# Designing a nanobody against an Oscillospiraceae Se/S carrier-like protein

This site asks a binder to cover aromatic and aliphatic side chains while accommodating the hydroxyls, charges and exposed backbone around them. Burying nonpolar surface is generally favorable, but polar groups that lose their water need new partners. The target is a putative Se/S carrier protein-like domain-containing protein from Oscillospiraceae, and the sequence may represent a single domain. All structures and binding effects described here are computed; none has been measured.

Target sequence: MKKTYIAMTSITYAYKAKTLFERNGIHCDVIRTPKNLGSGCGYSVAVRASSEQALALLDKHNIPHKSSYEI

Starting nanobody: QVQLVETGGGLVQAGGSLRLSCAASGNISSIEAMGWFRQAPGKQRELVAAILSGGRKDYADSVKGRFTISRDNTKGSVYLQMNSLKPEDTAVYYCAAMKATYNGLLRFYWGRGTQVTVSS

Here is the predicted structure of the unmutated complex.
């Protein structure tokens, strides 16, 4: 199962992303942004999907985001 | 644990204002962010405003310029000033506390909610 971390522009957008993924049957948690995705002051989503699938959903629904990292 | 009590909800005409208050008690020293969620019937819960422990404020696009979150730093209480209210703001509003676990996962704690109804 693929897992993707996506840095979000804000905590409100991080939660909006979580809601979107869960509505689509994709598990998603809000987390502190890991150091390897940016400074320690931000929030990310941990998504149980490939980066391609996750970013496509965010883009389709006009949810801004920053960099991502697939595990 | 964290206990959250909301007050200030009610019925108001469109264009009106309300101020929601949230008293937090219990283990409040580790709270990373506090905020307000809302949920209208048949819709998913939405985070509309948050205030981070460092003081930074964050708003959903739908409420920017109309809602203001603030905090009493000494008590952990949080407030939501809601101006220029619209019927689409009608929802149950929940105060929330957000704590990070050891692995960075953000856990959400909610109060019981307070109804806000905006009529035209």
């Amino acid at each position: 199962m693929k897992k993707t971390y996506i840095a979000m522009t804000s905590i409100t957008y991080a939660y909006k992303a979580k809601t979107l993924f869960e509505r689509n049957g994709i598990h998603c948690d809000v987390i502190r942004t890991p150091k390897n995705l940016g400074s320690g002051c931000g929030y990310s989503v941990a998504v149980r999907a490939s980066s391609e699938q996750a970013l496509a959903l965010l883009d389709k629904h006009n949810i801004p985001h920053k960099s991502s990292y697939e595990i | 644990q964290v206990q959250l009590v909301e007050t200030g909800g009610g019925l108001v005409q469109a264009g009106g204002s309300l101020r929601l208050s949230c008293a937090a008690s219990g283990n409040i020293s580790s709270i990373e962010a506090m905020g307000w969620f809302r949920q209208a019937p048949g819709k998913q819960r939405e985070l509309v405003a948050a205030i981070l422990s460092g003081g930074r404020k964050d708003y959903a696009d739908s409420v920017k310029g109309r809602f203001t979150i603030s905090r009493d730093n000494t008590k952990g209480s949080v407030y939501l000033q809601m101006n220029s209210l619209k019927p689409e703001d009608t929802a149950v509003y929940y105060c929330a506390a957000m704590k990070a676990t050891y692995n960075g996962l953000l856990r959400f704690y909610w109060g019981r909610g307070t109804q806000v109804t905006v009529s035209s």

Numbering is sequential along each chain rather than following an antibody scheme. Residues belong to the nanobody unless labelled as the target's.

In the starting model, CDR3 runs along a target strand, with G104 and L106 making backbone hydrogen bonds to target R32 and V30. Framework residues F37, Q44, L47 and D61 meet the target's helical surface. D58 in CDR2 sits against target S10 and I11, and E32 in CDR1 pairs with target R32. Each mutant is built on and compared with the working design, the best sequence up to that point.

## 1. E32D, R56G, L105I

Together, E32D in CDR1, R56G in CDR2 and L105I in CDR3 are predicted to stabilize the complex. The shorter acid keeps the salt bridge to target R32 but gives up its hydrogen bond and packing with target Y43. I105 rests against target D29 as the leucine did, and position 56 has no lasting contact either way. D58 gains a hydrogen bond to target T12 and loses packing against target S10. No single substitution can be credited, and all three enter the working design.

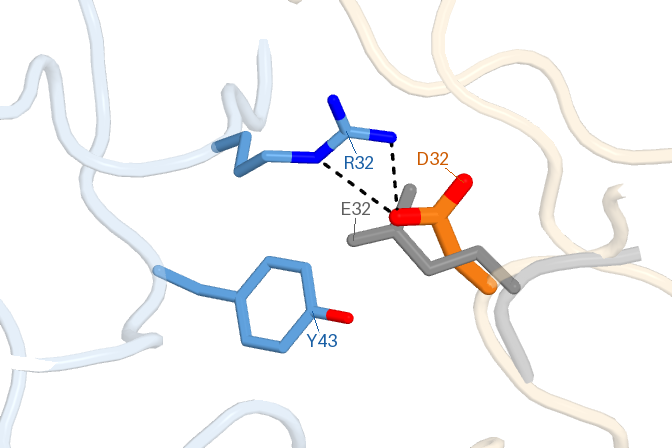
E32D with target R32 and Y43, showing the old side chain in gray, the new one in orange and target residues in blue. These views use one predicted model apiece and draw its polar contacts as dashes; only those that persist from model to model count as bonds in the text.

## 2. A33L

With A33L in CDR1, the modelled interface deteriorates. Alanine only grazes target I11, whereas leucine reaches target Y43, and D58 loses its hydrogen bond to target S10. The extra bulk may shift how the nanobody sits. A33 stays.

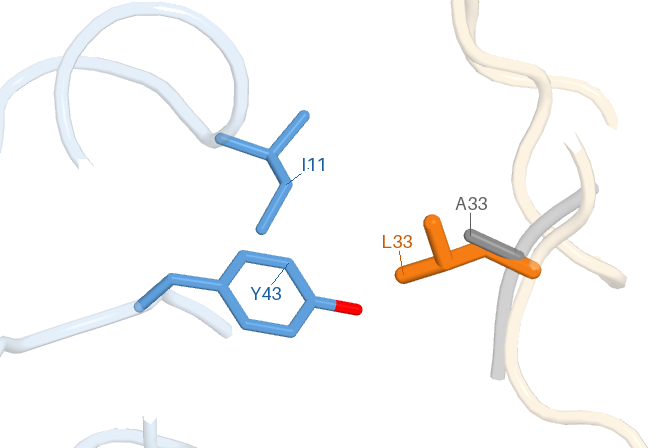
A33L beside target I11 and Y43.

## 3. M34I

The CDR1 mutant M34I is predicted to bind more tightly. Neither side chain holds a contact with the target, and F108 loses packing against target V30, so the contacts do not explain the gain. The branched isoleucine might support the loop from within. I34 joins the working design.

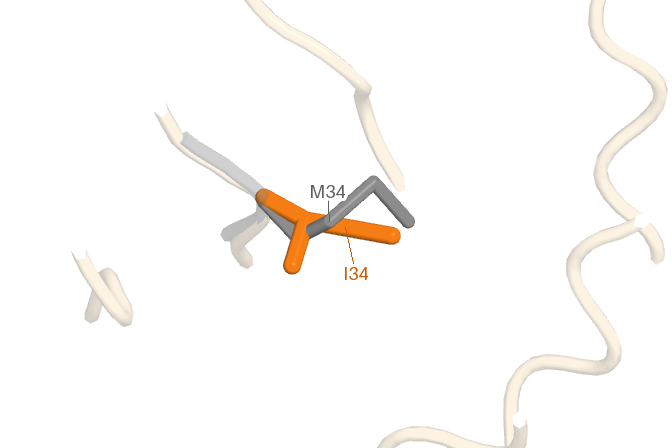
M34I, with no target residue near enough to draw.

## 4. A33K, A50S, I105F

Combining A33K, A50S and I105F, one in each CDR, is predicted to destabilize the complex severely. Beforehand, both alanines lightly touch target I11 and I105 lies against target D29. The mutant cannot be placed reliably, so its contacts are unknown. Polar groups beside the nonpolar target I11 may be unfavorable, but the effects are not separable. None is kept.

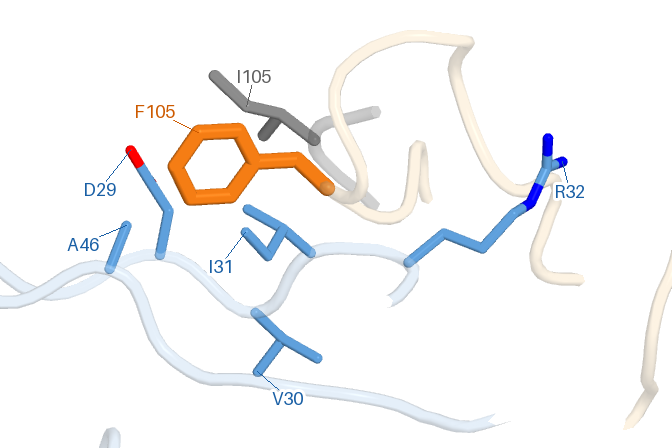
I105F laid onto the working design's pose, with target D29, V30, I31, R32 and A46.

## 5. N103G

N103G in CDR3 leaves predicted binding about the same. Neither residue engages the target steadily, which suggests that the amide contributes little. The working design retains N103.

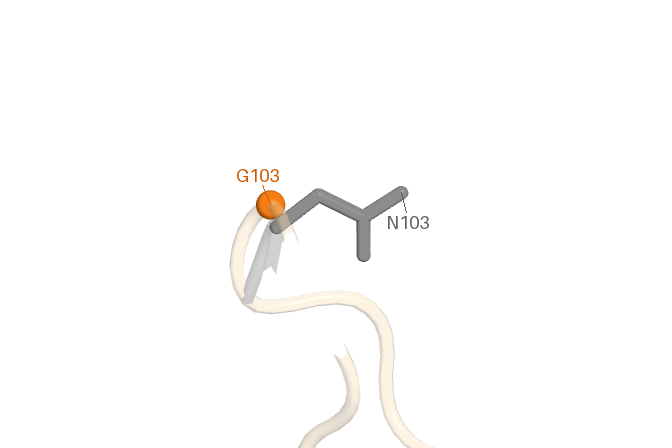
N103G, with no target residue within drawing range.

## 6. K57T, A100P, N103G

K57T in CDR2, with A100P and N103G in CDR3, makes no appreciable difference to predicted binding. Position 57 stays clear of the target, position 100 loses its light touch on target R32, and G103 brushes target I31. D32 adds contacts with target R32 and Y43, and M98 replaces L52 against target I11, while D58 loses its hydrogen bond to that residue's backbone. Gains and losses may cancel, and the mutant is set aside.

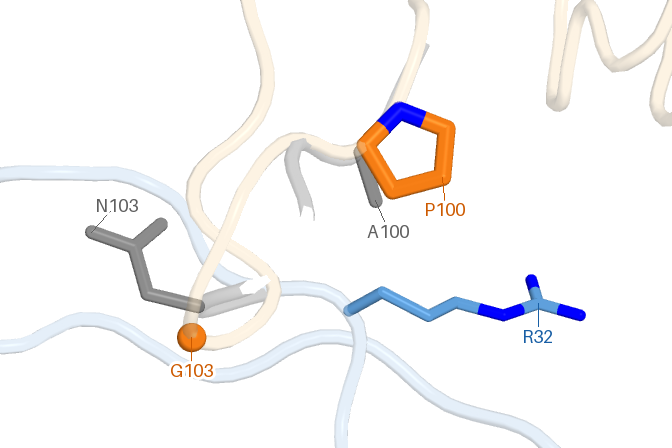
A100P and N103G with target R32.

## 7. D32L, A100V, G104R

With D32L in CDR1 plus A100V and G104R in CDR3, the modelled interface deteriorates sharply. L32 trades the salt bridge for packing against target Y43, and V100 makes no lasting contact. R104 keeps the backbone bond and reaches target P34. Elsewhere, Q44 loses its bond to the backbone of target T19, and L52 leaves target I11. Removing an acid while adding a positive charge near target R32 is a plausible cause, though neither change is isolated. The working design is unchanged.

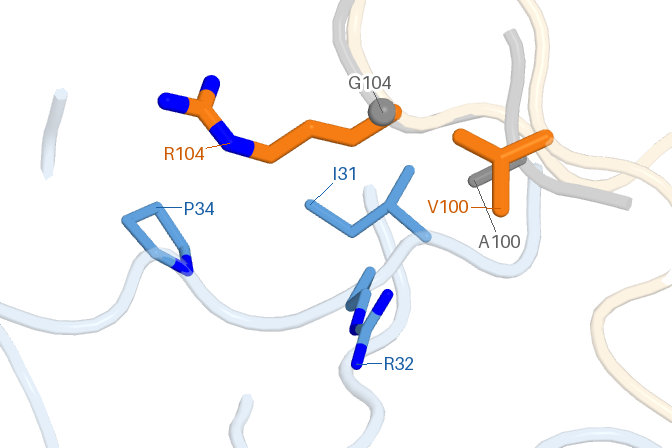
G104R and A100V with target I31, R32 and P34.

## 8. I28T

The CDR1 mutant I28T is predicted to bind about as tightly as the working design. Position 28 has no steady partner on the target before or after, which may be why a polar residue is tolerated. I105 picks up packing against target I31 without evident benefit. I28 stays.

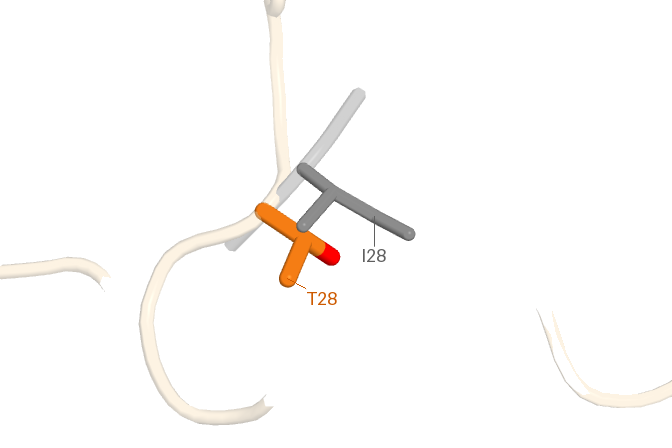
I28T, with no target residue close enough to show.

## 9. G104Q

G104Q in CDR3 has little effect on the predicted stability of the complex. Glutamine preserves the backbone hydrogen bond to target R32 and also packs against that residue. The backbone pairing apparently does not require glycine, but the substitution is not adopted.

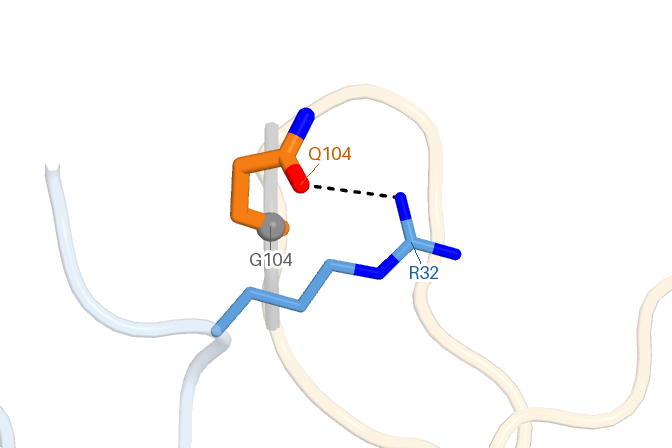
G104Q beside target R32.

## 10. G104N

With G104N, predicted binding is essentially unchanged. The shorter amide also keeps the backbone bond and leans on target R32, suggesting that the main chain does the useful work here. G104 remains.

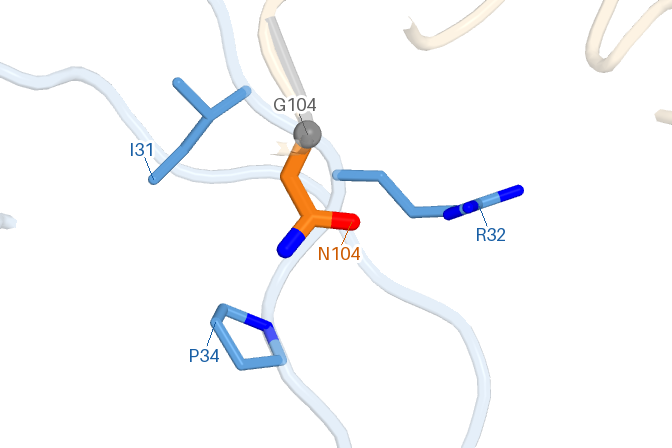
G104N with target I31, R32 and P34.

## 11. D58L

D58L in CDR2 is predicted to destabilize the complex greatly. In the working design, aspartate hydrogen-bonds to target S10 and T12 and to the backbone of target I11 and T12, where a helix begins. A carboxylate suits such hydroxyls and exposed backbone NH groups. Leucine can accept none of these bonds, which probably explains why the mutant has no dependable binding geometry. D58 is retained.

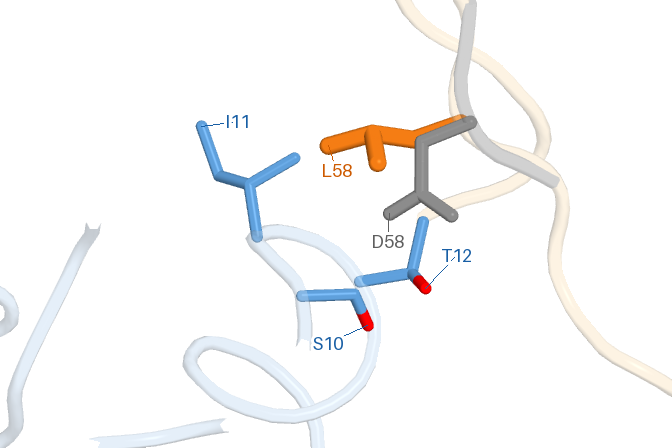
D58L laid onto the working design's pose, with target S10, I11 and T12.

## 12. L106Y

The CDR3 mutant L106Y is predicted to bind far more weakly. Tyrosine keeps leucine's backbone bond to target V30 and its packing against target V30 and Y43. It adds packing with target I31 and R32 and a hydrogen bond to the latter, while M98 meets target I11. These contacts do not account for the loss; the larger, more polar ring may fit poorly. L106 stays.

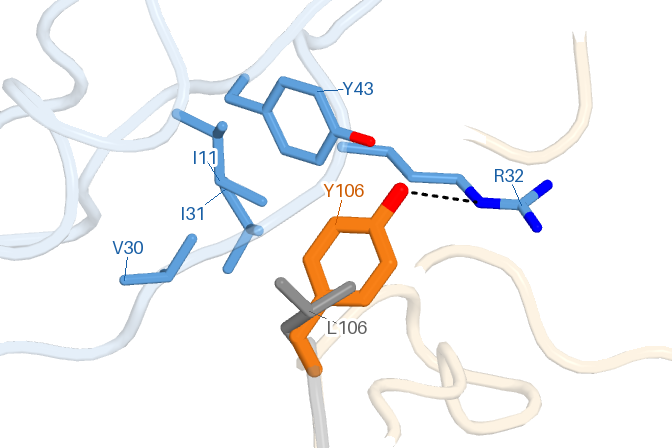
L106Y among target I11, V30, I31, R32 and Y43.

## 13. L106G

L106G is predicted to destabilize the complex severely. Glycine removes the side chain that covers target V30 and Y43, and the model finds no reliable placement. Lost nonpolar packing and a looser backbone could both contribute. Taken with tyrosine, this suggests a need for a medium-sized aliphatic residue, and leucine is kept.

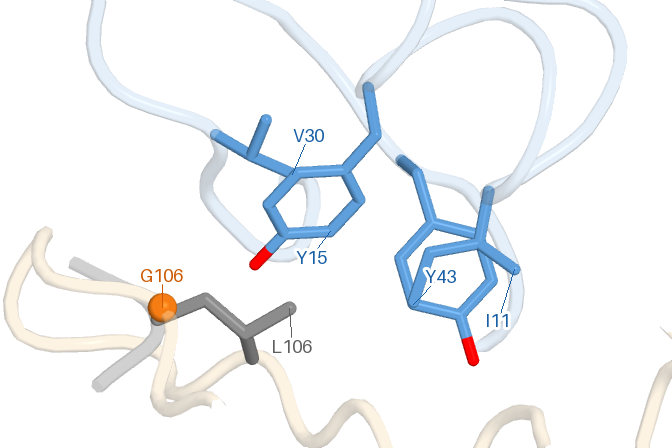
L106G with target I11, Y15, V30 and Y43.

## 14. Y59L, G104H, I105F

When Y59L in CDR2 accompanies G104H and I105F in CDR3, the modelled interface deteriorates. Position 59 still just grazes target T12. H104 keeps its backbone bond and reaches target P34, while F105 contacts target I31 as well as target D29. However, L106 and Q44 lose their hydrogen bonds to the backbone of target V30 and T19, respectively. Bulkier CDR3 residues may disturb the strand pairing, although Y59L could also contribute. None is carried forward.

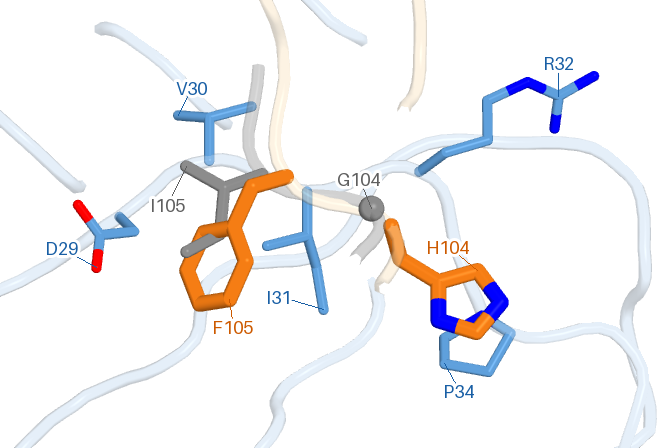
G104H and I105F with target D29, V30, I31, R32 and P34.

## 15. A100W

A100W in CDR3 leaves predicted binding roughly level. Alanine scarcely reaches target R32, whereas tryptophan lies against target I31, R32 and Y43. D32 loses its salt bridge, so the new packing may simply compensate. A100 remains in the working design.

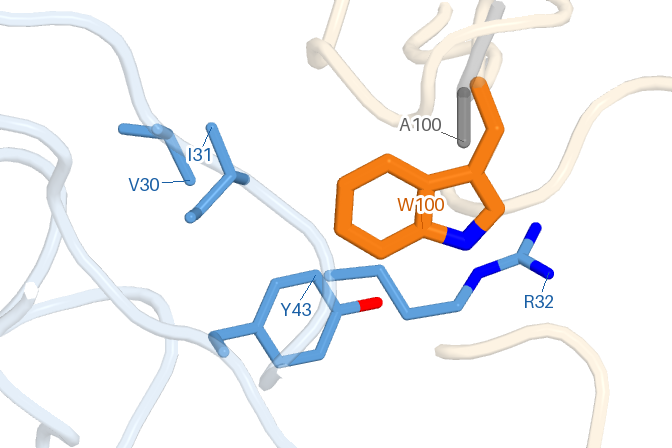
A100W with target V30, I31, R32 and Y43.

## 16. L52S, A100P, G104N

The mutant carrying L52S in CDR2 with A100P and G104N in CDR3 is predicted to bind about as well as the working design. Serine gives up leucine's contact with target I11, P100 only skims target R32, and N104 packs against that arginine while keeping the backbone bond. New contacts from D32 to target Y43 and from I105 to target I31 may offset the loss. The substitutions are not retained.

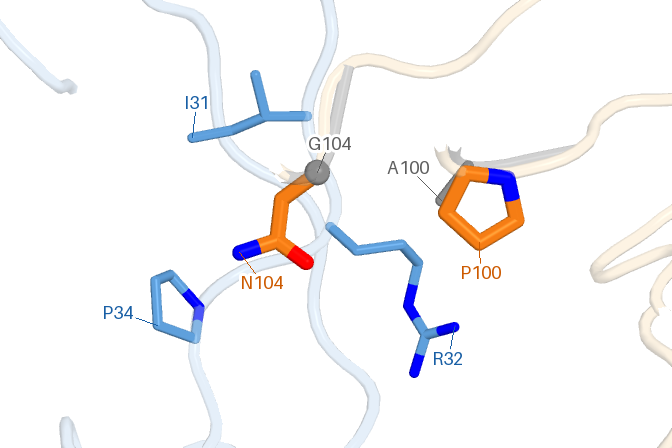
G104N and A100P with target I31, R32 and P34.

## 17. A100R

A100R is predicted to destabilize the complex strongly. In place of alanine's slight contact, arginine presses a positive charge against target R32. D32 gains a hydrogen bond to target Y43, but D58 loses those to target S10 and the backbone of target I11. Since tryptophan is tolerated here, repulsion is a likelier cause than size. The substitution is dropped.

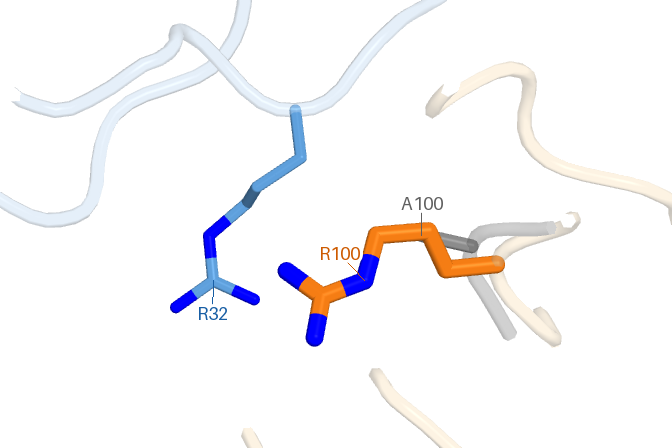
A100R beside target R32.

## 18. D32R, A33S, G104L

With D32R and A33S in CDR1 and G104L in CDR3, the nanobody is predicted to bind more weakly. Its position 32 loses the salt bridge and finds no other partner, and S33 lacks alanine's light touch on target I11. L104 keeps the backbone bond and packs against target R32 and P34. D61 and M98 gain packing, but D58 loses its bond to target S10. Charge reversal may contribute, though it is not tested alone. The working design stands.

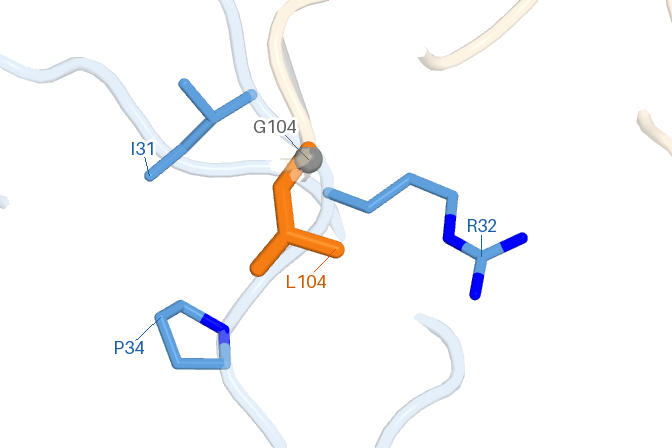
G104L with target I31, R32 and P34.

## The final design

The best design overall is mutant 3, which carries E32D, M34I, R56G and L105I. It is predicted to bind far more tightly than the starting nanobody, and its interface is modelled with confidence.

Final nanobody: QVQLVETGGGLVQAGGSLRLSCAASGNISSIDAIGWFRQAPGKQRELVAAILSGGGKDYADSVKGRFTISRDNTKGSVYLQMNSLKPEDTAVYYCAAMKATYNGILRFYWGRGTQVTVSS

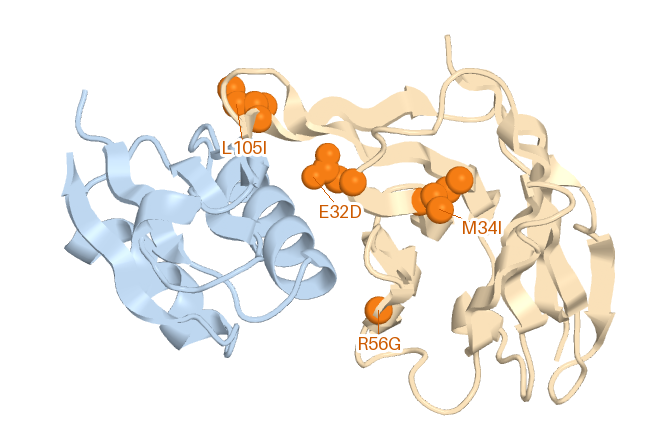
The whole final complex, with the target in pale blue, the nanobody in pale orange and side chains that differ from the start as orange spheres.

## What this target wants from a binder

The predictions most clearly favor aspartate at 58, accepting hydrogen bonds from target S10, I11 and T12, and leucine at 106, covering target V30 and Y43. CDR3 pairs with the target strand through the backbones of 104 and 106, and glycine, asparagine or glutamine serves at 104. An acid at 32 facing target R32 also appears favored, although that evidence comes from combined substitutions. Isoleucine is preferred to methionine at 34 despite making no steady contact.

F37, L47 and F108 supply nonpolar packing around target Y15, while Q44 and D61 hydrogen-bond to target T19 and Y13. These positions are not varied, so their importance is inferred from the model alone.

The predictions argue against leucine at 58 or 33, tyrosine or glycine at 106, and positive charge near target R32, especially at 100. Overall, they favor preserving the existing hydrogen bonds and fit over enlarging side chains to add contacts.